# A nanobody against a sulfatase-modifying factor enzyme-like protein

The starting design is a nanobody that rests its CDR2 and CDR3 loops on a loop-rich face of a sulfatase-modifying factor enzyme-like domain-containing protein from Actinomycetes. All structures and binding outcomes here are computed, and none has been measured.

Target sequence: MPTARSRPERAVPHTATMTTILTGRELLPIPPGRVLLSDRRLQRRWQVDLRPFHLAAVPVTTNLRYGHDTRSPADPSAGGPSALAGPSASAEGRAGRLPAVNVSWWDAVRFCNSLSEREGLAPPYLIDGESVVWDEAADGYRLPTEAEWEHACRAGTAEPRYGELGKIAWYRDNSGERLHEPGGKLPNAWGLYDMLGNTWDWCWDVYDAEVYGSYRVLRGGGWFDEHWSCRASVRRRSHPDFTVDDVSFRLARSI

Starting nanobody: QVQLVESGGGLVQAGGSLRLSCTASGYPVSSLNLAWYRQAPGKERELVAAIARTGSTYYADSVKGRFTISRDNTKNTVSLQMDSLKPEDTAVYYCNAEGILGEDSDEIDFWGQGTQVTVSS

Numbering is sequential along each chain and follows no antibody scheme. In CDR2, Arg53 and Thr54 lie against target Phe224 and pair with target Asp225 and Asp245, respectively. In CDR3, Ile100 rests on target Trp200, while a run of acidic residues faces target Arg40 and Arg237. Each step makes replacements in the reference, the best binder so far.

## CDR2 and CDR3 in the starting pose

The Ala52Leu/Asp106Gly variant is predicted to bind worse, and no reliable pose emerges. Ala52 only grazes target Val244, so leucine may lack room, while glycine removes the side chain lying against target Arg40. Either could be responsible.

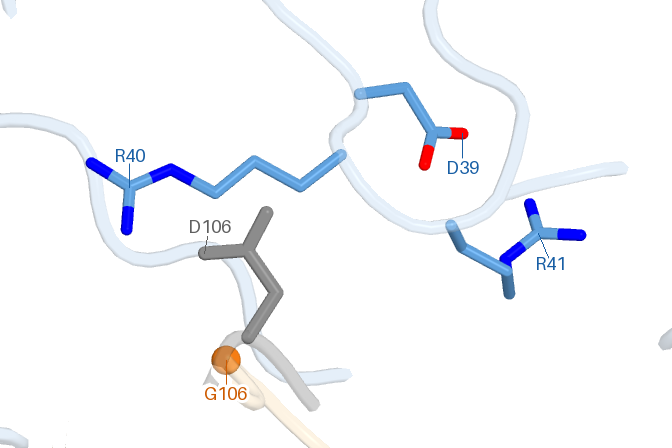
Asp106Gly near target Asp39, Arg40 and Arg41, with the old side chain gray, the new one orange and target residues blue. In every panel, a dashed line is a polar contact in that particular model; only those that persist from model to model count as bonds in the text.

With Ile100Val, the binder's modelled hold stays about the same. The shorter side chain leaves target Trp200, and Glu107 stops packing against target Arg237, but Tyr58 settles onto target Thr243, perhaps compensating. The starting design remains the reference.

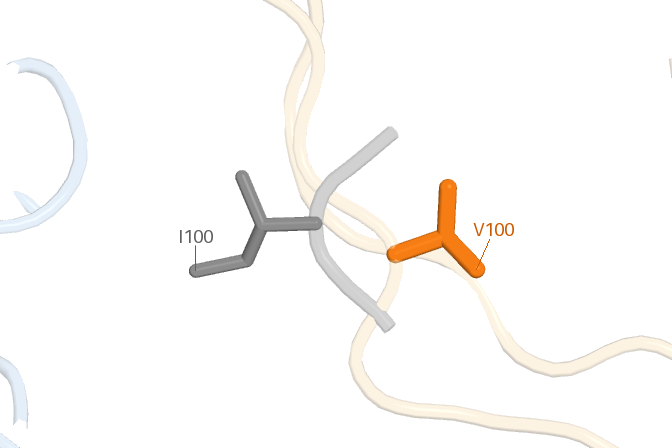
Ile100Val, with the old binder laid onto the new pose and no target residue close enough to draw.

With Arg53Tyr/Thr54Ile, the binder is expected to bind less avidly, and it cannot be placed with confidence. Tyrosine cannot keep the salt bridge to target Asp225, nor isoleucine the hydrogen bond to target Asp245. Greasier side chains seem a poor trade beside these carboxylates.

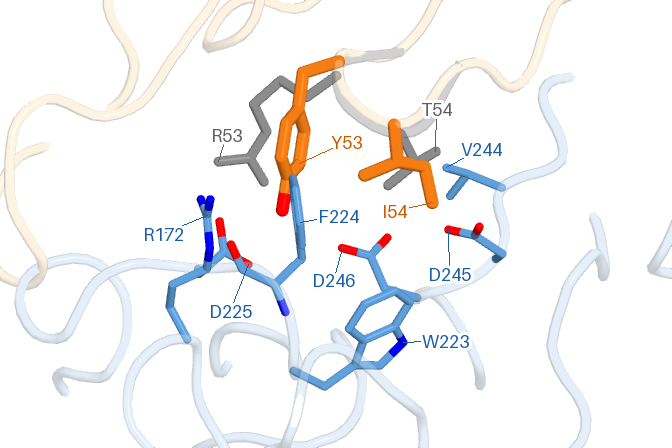
Arg53Tyr/Thr54Ile laid onto the earlier pose, near target Phe224, Asp225 and Asp245.

The Asn33Trp/Ala52Tyr variant also binds worse in the prediction, with no dependable pose. The original residues, in CDR1 and CDR2, just brush target Arg236 and Val244. A light contact need not mean spare room, and the rings may crowd the interface.

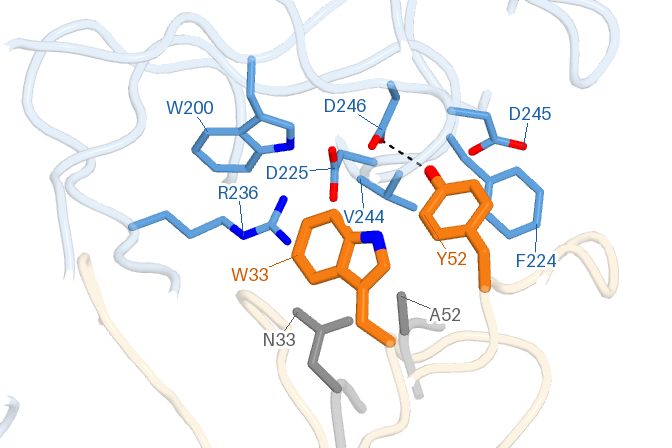
Asn33Trp/Ala52Tyr near target Arg236 and Val244.

With Asp106Glu, the predicted grip is essentially unchanged. Aspartate lies against target Arg40 and hydrogen-bonds to its backbone, whereas glutamate forms a salt bridge with it. Either acid appears to serve, and the reference keeps aspartate.

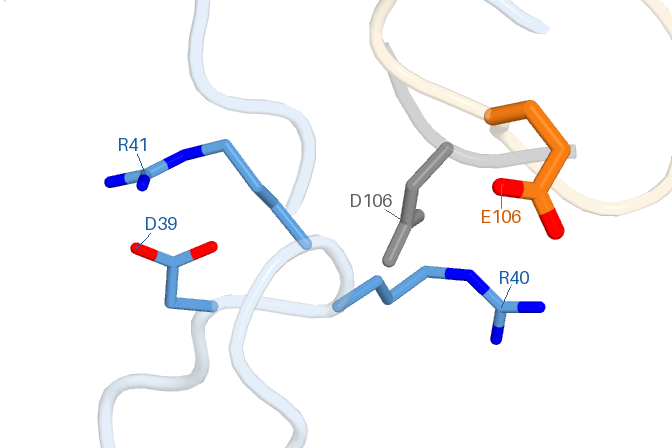
Asp106Glu beside target Asp39, Arg40 and Arg41.

## CDR3 along the target's arginines

With Ser105Ile/Ile108Glu, the binder is predicted to bind far more avidly, and this becomes the reference. Isoleucine at 105 only skims target Arg40 and Arg231. Position 108, formerly without a steady contact, now brushes target Arg237, and binder Asp104 gains a salt bridge to target Arg231. These contacts are modest for such a gain, though extra negative charge plausibly suits so basic a surface.

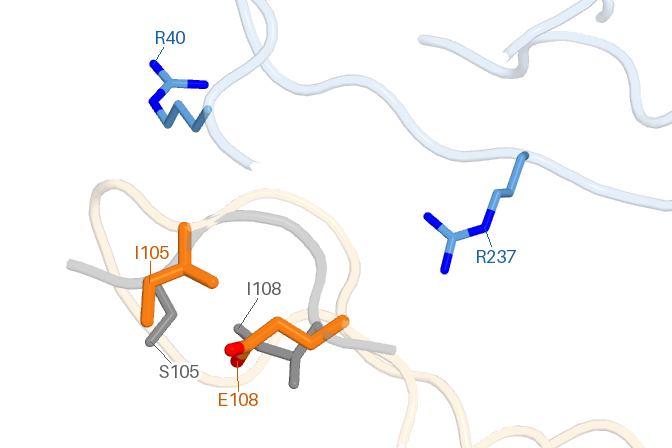
Ser105Ile/Ile108Glu with target Arg40 and Arg237.

The Asp106His/Asp109Met variant is computed to bind far worse and has no convincing pose. In the reference, Asp106 now has a salt bridge to target Arg40 as well as its backbone hydrogen bond, and Asp109 hydrogen-bonds to target Tyr212. Stripping both carboxylates probably undoes this polar anchoring.

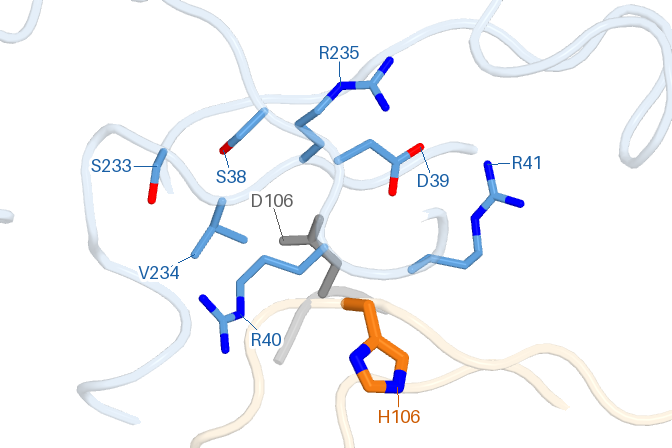
Asp106His near target Asp39, Arg40 and Arg235.

With Ile105Ser, which restores the original serine, the modelled hold tightens, giving a new reference. Neither side chain does more than graze the target, but the neighbouring contacts change. Binder Glu103 gains a backbone hydrogen bond to target Arg231 and Asp106 bonds to the backbone of target Arg235, while Glu103's packing on target His227 and Asp104's salt bridge disappear. Only Ile108Glu now differs from the start, so it earns the credit for the earlier gain.

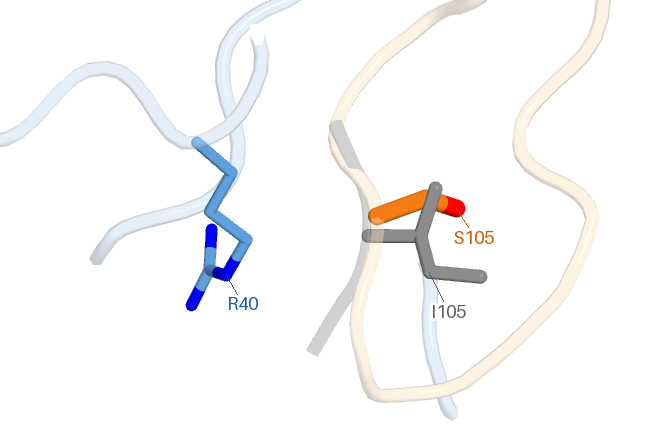
Ile105Ser beside target Arg40.

## The aromatic patches and their polar edges

With Ser30Ala/Ile100Leu, the binder is expected to bind far less avidly. Ile100 by now nestles against target Trp200, Trp228 and Ser229. Leucine keeps the backbone hydrogen bond to Trp228 but packs against target Val234 in place of that tryptophan. Alanine in CDR1 loses a faint touch on target Phe224. Altered branching at 100 is a plausible cause, though it is not isolated.

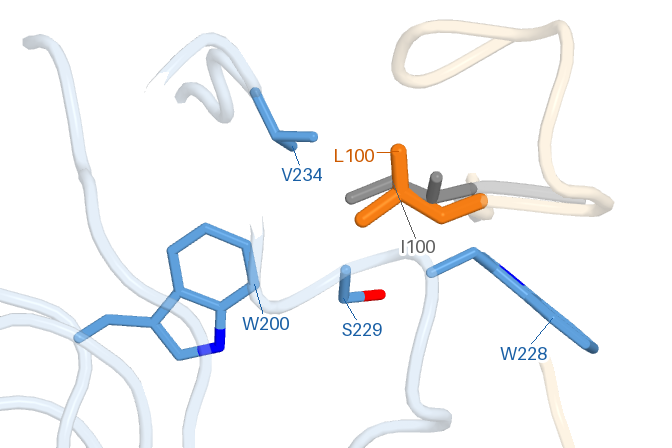
Ile100Leu among target Trp200, Trp228, Ser229 and Val234.

The Thr54Arg/Tyr58Lys variant is predicted to bind far worse. Arginine still lies on target Trp223 and Phe224 but lacks threonine's hydrogen bond to target Asp245, and lysine gives up tyrosine's packing on target Asp241 and Phe242. The pose shifts, pulling binder Ile100 off both its tryptophans. New salt bridges elsewhere do not make up the loss.

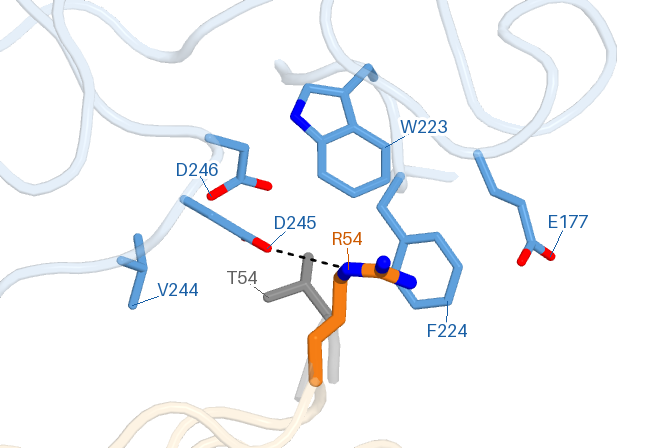
Thr54Arg near target Trp223, Phe224 and Asp245.

With Leu101Arg/Gly102Phe, the computed hold loosens sharply and no trustworthy pose remains. Both CDR3 positions only skirt target Trp228, and Gly102 also grazes target Arg231. Arginine may be repelled by this basic neighbourhood, or phenylalanine may disrupt a turn that needs glycine.

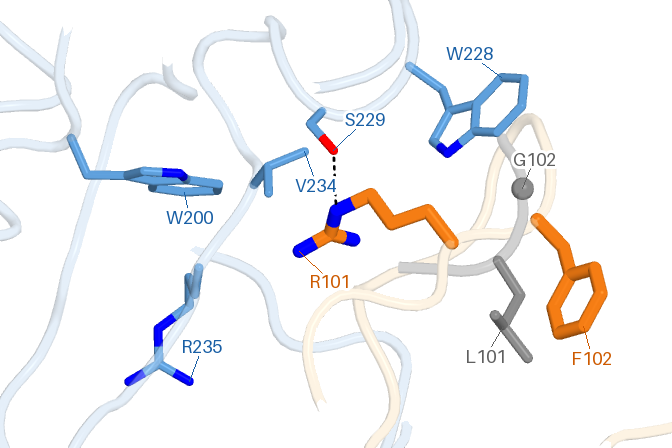
Leu101Arg/Gly102Phe near target Trp228, Val234 and Arg235.

With Thr54Lys/Asp106Asn, predicted binding is again far weaker. Lysine, like arginine, keeps the aromatic packing but loses the bond to target Asp245. Asparagine, though close to aspartate in shape, loses the salt bridge and hydrogen bonds and merely brushes target Arg40 and Arg41. This suggests that charge matters at 106, although position 54 may share the blame.

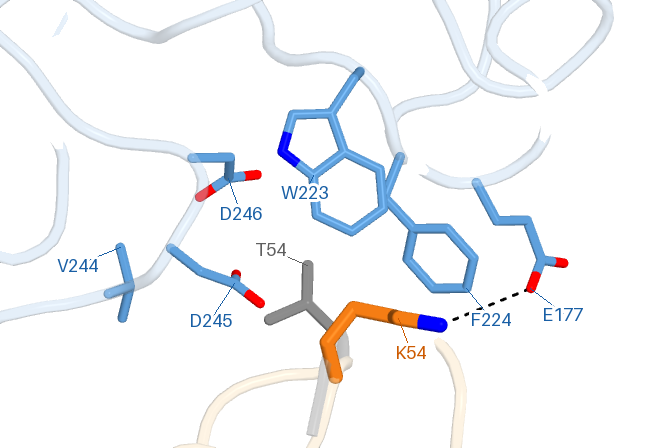
Thr54Lys near target Trp223, Phe224 and Asp245.

## Around target Arg236, Arg237 and Trp228

The Ala52Ser/Glu107Ala variant is predicted to bind better and becomes the reference. Serine grazes target Val244 just as alanine does. At 107, alanine gives up the salt bridge to target Arg236 and some contact with target Arg237, but keeps its main-chain hydrogen bonds to target Arg235 and Arg237. Binder Glu98 now pairs with Arg236, Ile100 packs against it, and Arg53 gains a salt bridge to target Asp246. Trimming 107 may free Arg236 for other partners, but the serine's share is unknown.

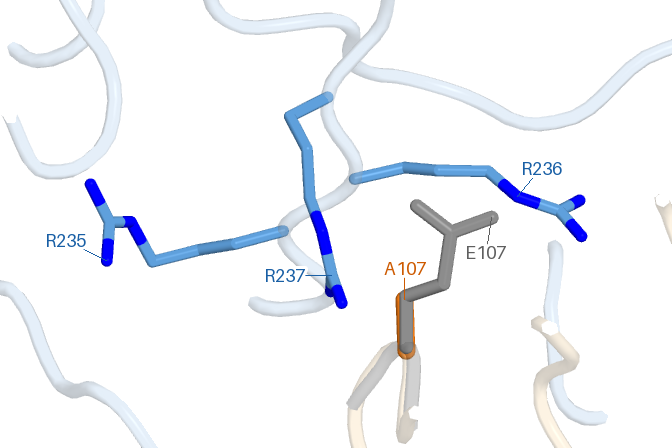
Glu107Ala beside target Arg235, Arg236 and Arg237.

With Tyr27Leu, the modelled hold loosens. This CDR1 tyrosine only brushes target Trp228, and leucine makes no lasting contact. Binder Ser31 also loses its hydrogen bond to target Arg172, and framework Leu47 leaves target Phe242, so the ring may help position the binder.

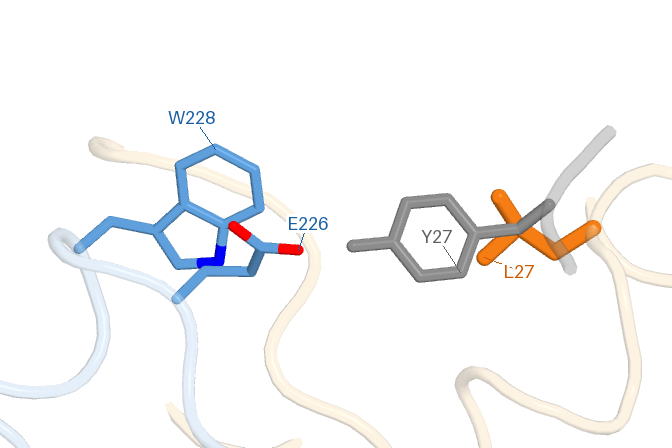
Tyr27Leu near target Glu226 and Trp228.

With Leu101Ile/Glu108Arg, the binder is expected to bind less avidly. Both positions keep their glancing contacts, with target Trp228 and Arg237 respectively. Binder Ile100 comes off target Arg236, while Thr54 gains packing on target Asp245. A positive charge near Arg237 is the likelier culprit, consistent with the benefit of glutamate here.

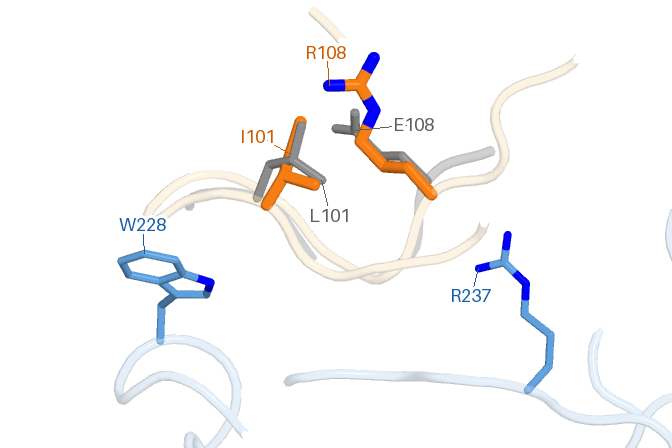
Leu101Ile/Glu108Arg with target Trp228 and Arg237.

The Arg53Met/Ile100Tyr variant is computed to bind far worse, with no credible pose. Methionine cannot keep arginine's salt bridges to target Asp225 and Asp246, and tyrosine may be too large for the niche formed by target Trp200, Trp228 and Arg236.

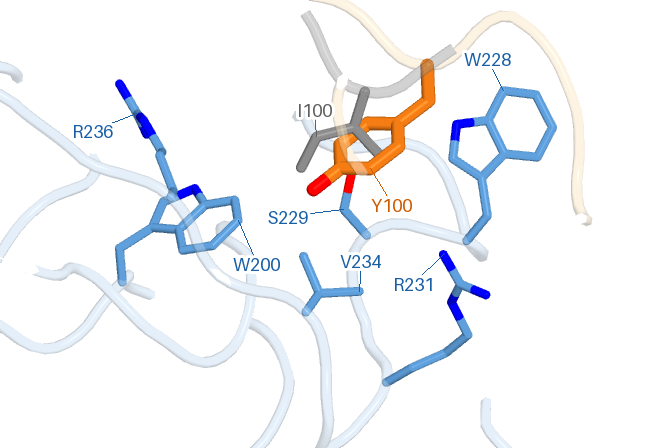
Ile100Tyr among target Trp200, Trp228 and Arg236.

With Ile100Phe/Asp109Glu, the predicted hold loosens greatly, and the pose is again uncertain. Another ring enters the tryptophan niche, while the longer acid may overshoot aspartate's hydrogen bond to target Tyr212 and salt bridge to target Arg237. The two effects cannot be separated.

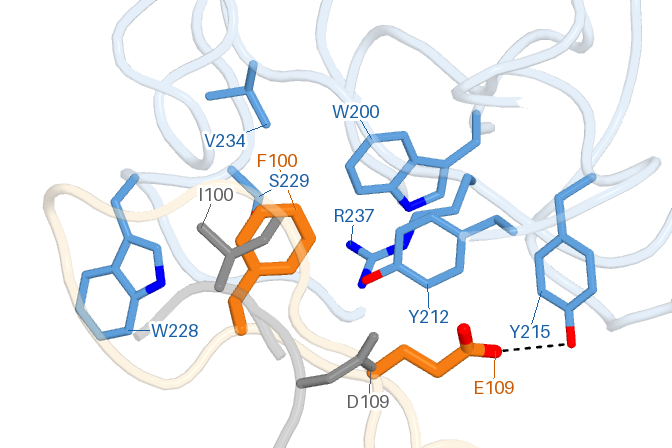
Ile100Phe/Asp109Glu near target Trp200, Tyr212, Trp228 and Arg237.

## The assembled interface

The best design carries Ala52Ser/Glu107Ala/Ile108Glu. It is predicted to bind far better than the start, with a confidently modelled interface.

Final nanobody: QVQLVESGGGLVQAGGSLRLSCTASGYPVSSLNLAWYRQAPGKERELVAAISRTGSTYYADSVKGRFTISRDNTKNTVSLQMDSLKPEDTAVYYCNAEGILGEDSDAEDFWGQGTQVTVSS

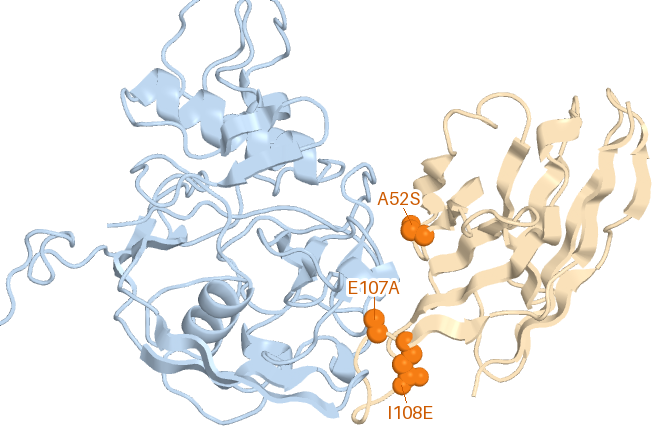
The final complex, with the target pale blue, the binder pale orange and side chains that differ from the start as orange spheres.

The predictions favor an acidic CDR3 against the target's arginines: Glu98 at Arg236, a carboxylate at 106 for Arg40, Asp109 at Tyr212 and Arg237, and glutamate at 108, the one replacement shown to help alone. Position 107 can be small, since its main chain does the bonding, and serine is preferred to isoleucine at 105. Isoleucine at 100 suits the tryptophan niche, although valine is tolerated in the starting design.

In CDR2, they favor Arg53 for target Asp225 and Asp246, Thr54 for target Asp245, a small residue at 52 and Tyr58 on target Phe242. In CDR1, Tyr27 is worth keeping. The changes to avoid, mostly judged from paired replacements, are bulk at 33, 52 or 102, leucine or aromatic rings at 100, long basic side chains at 54, loss of charge at 53, 106 or 109, and added positive charge in CDR3.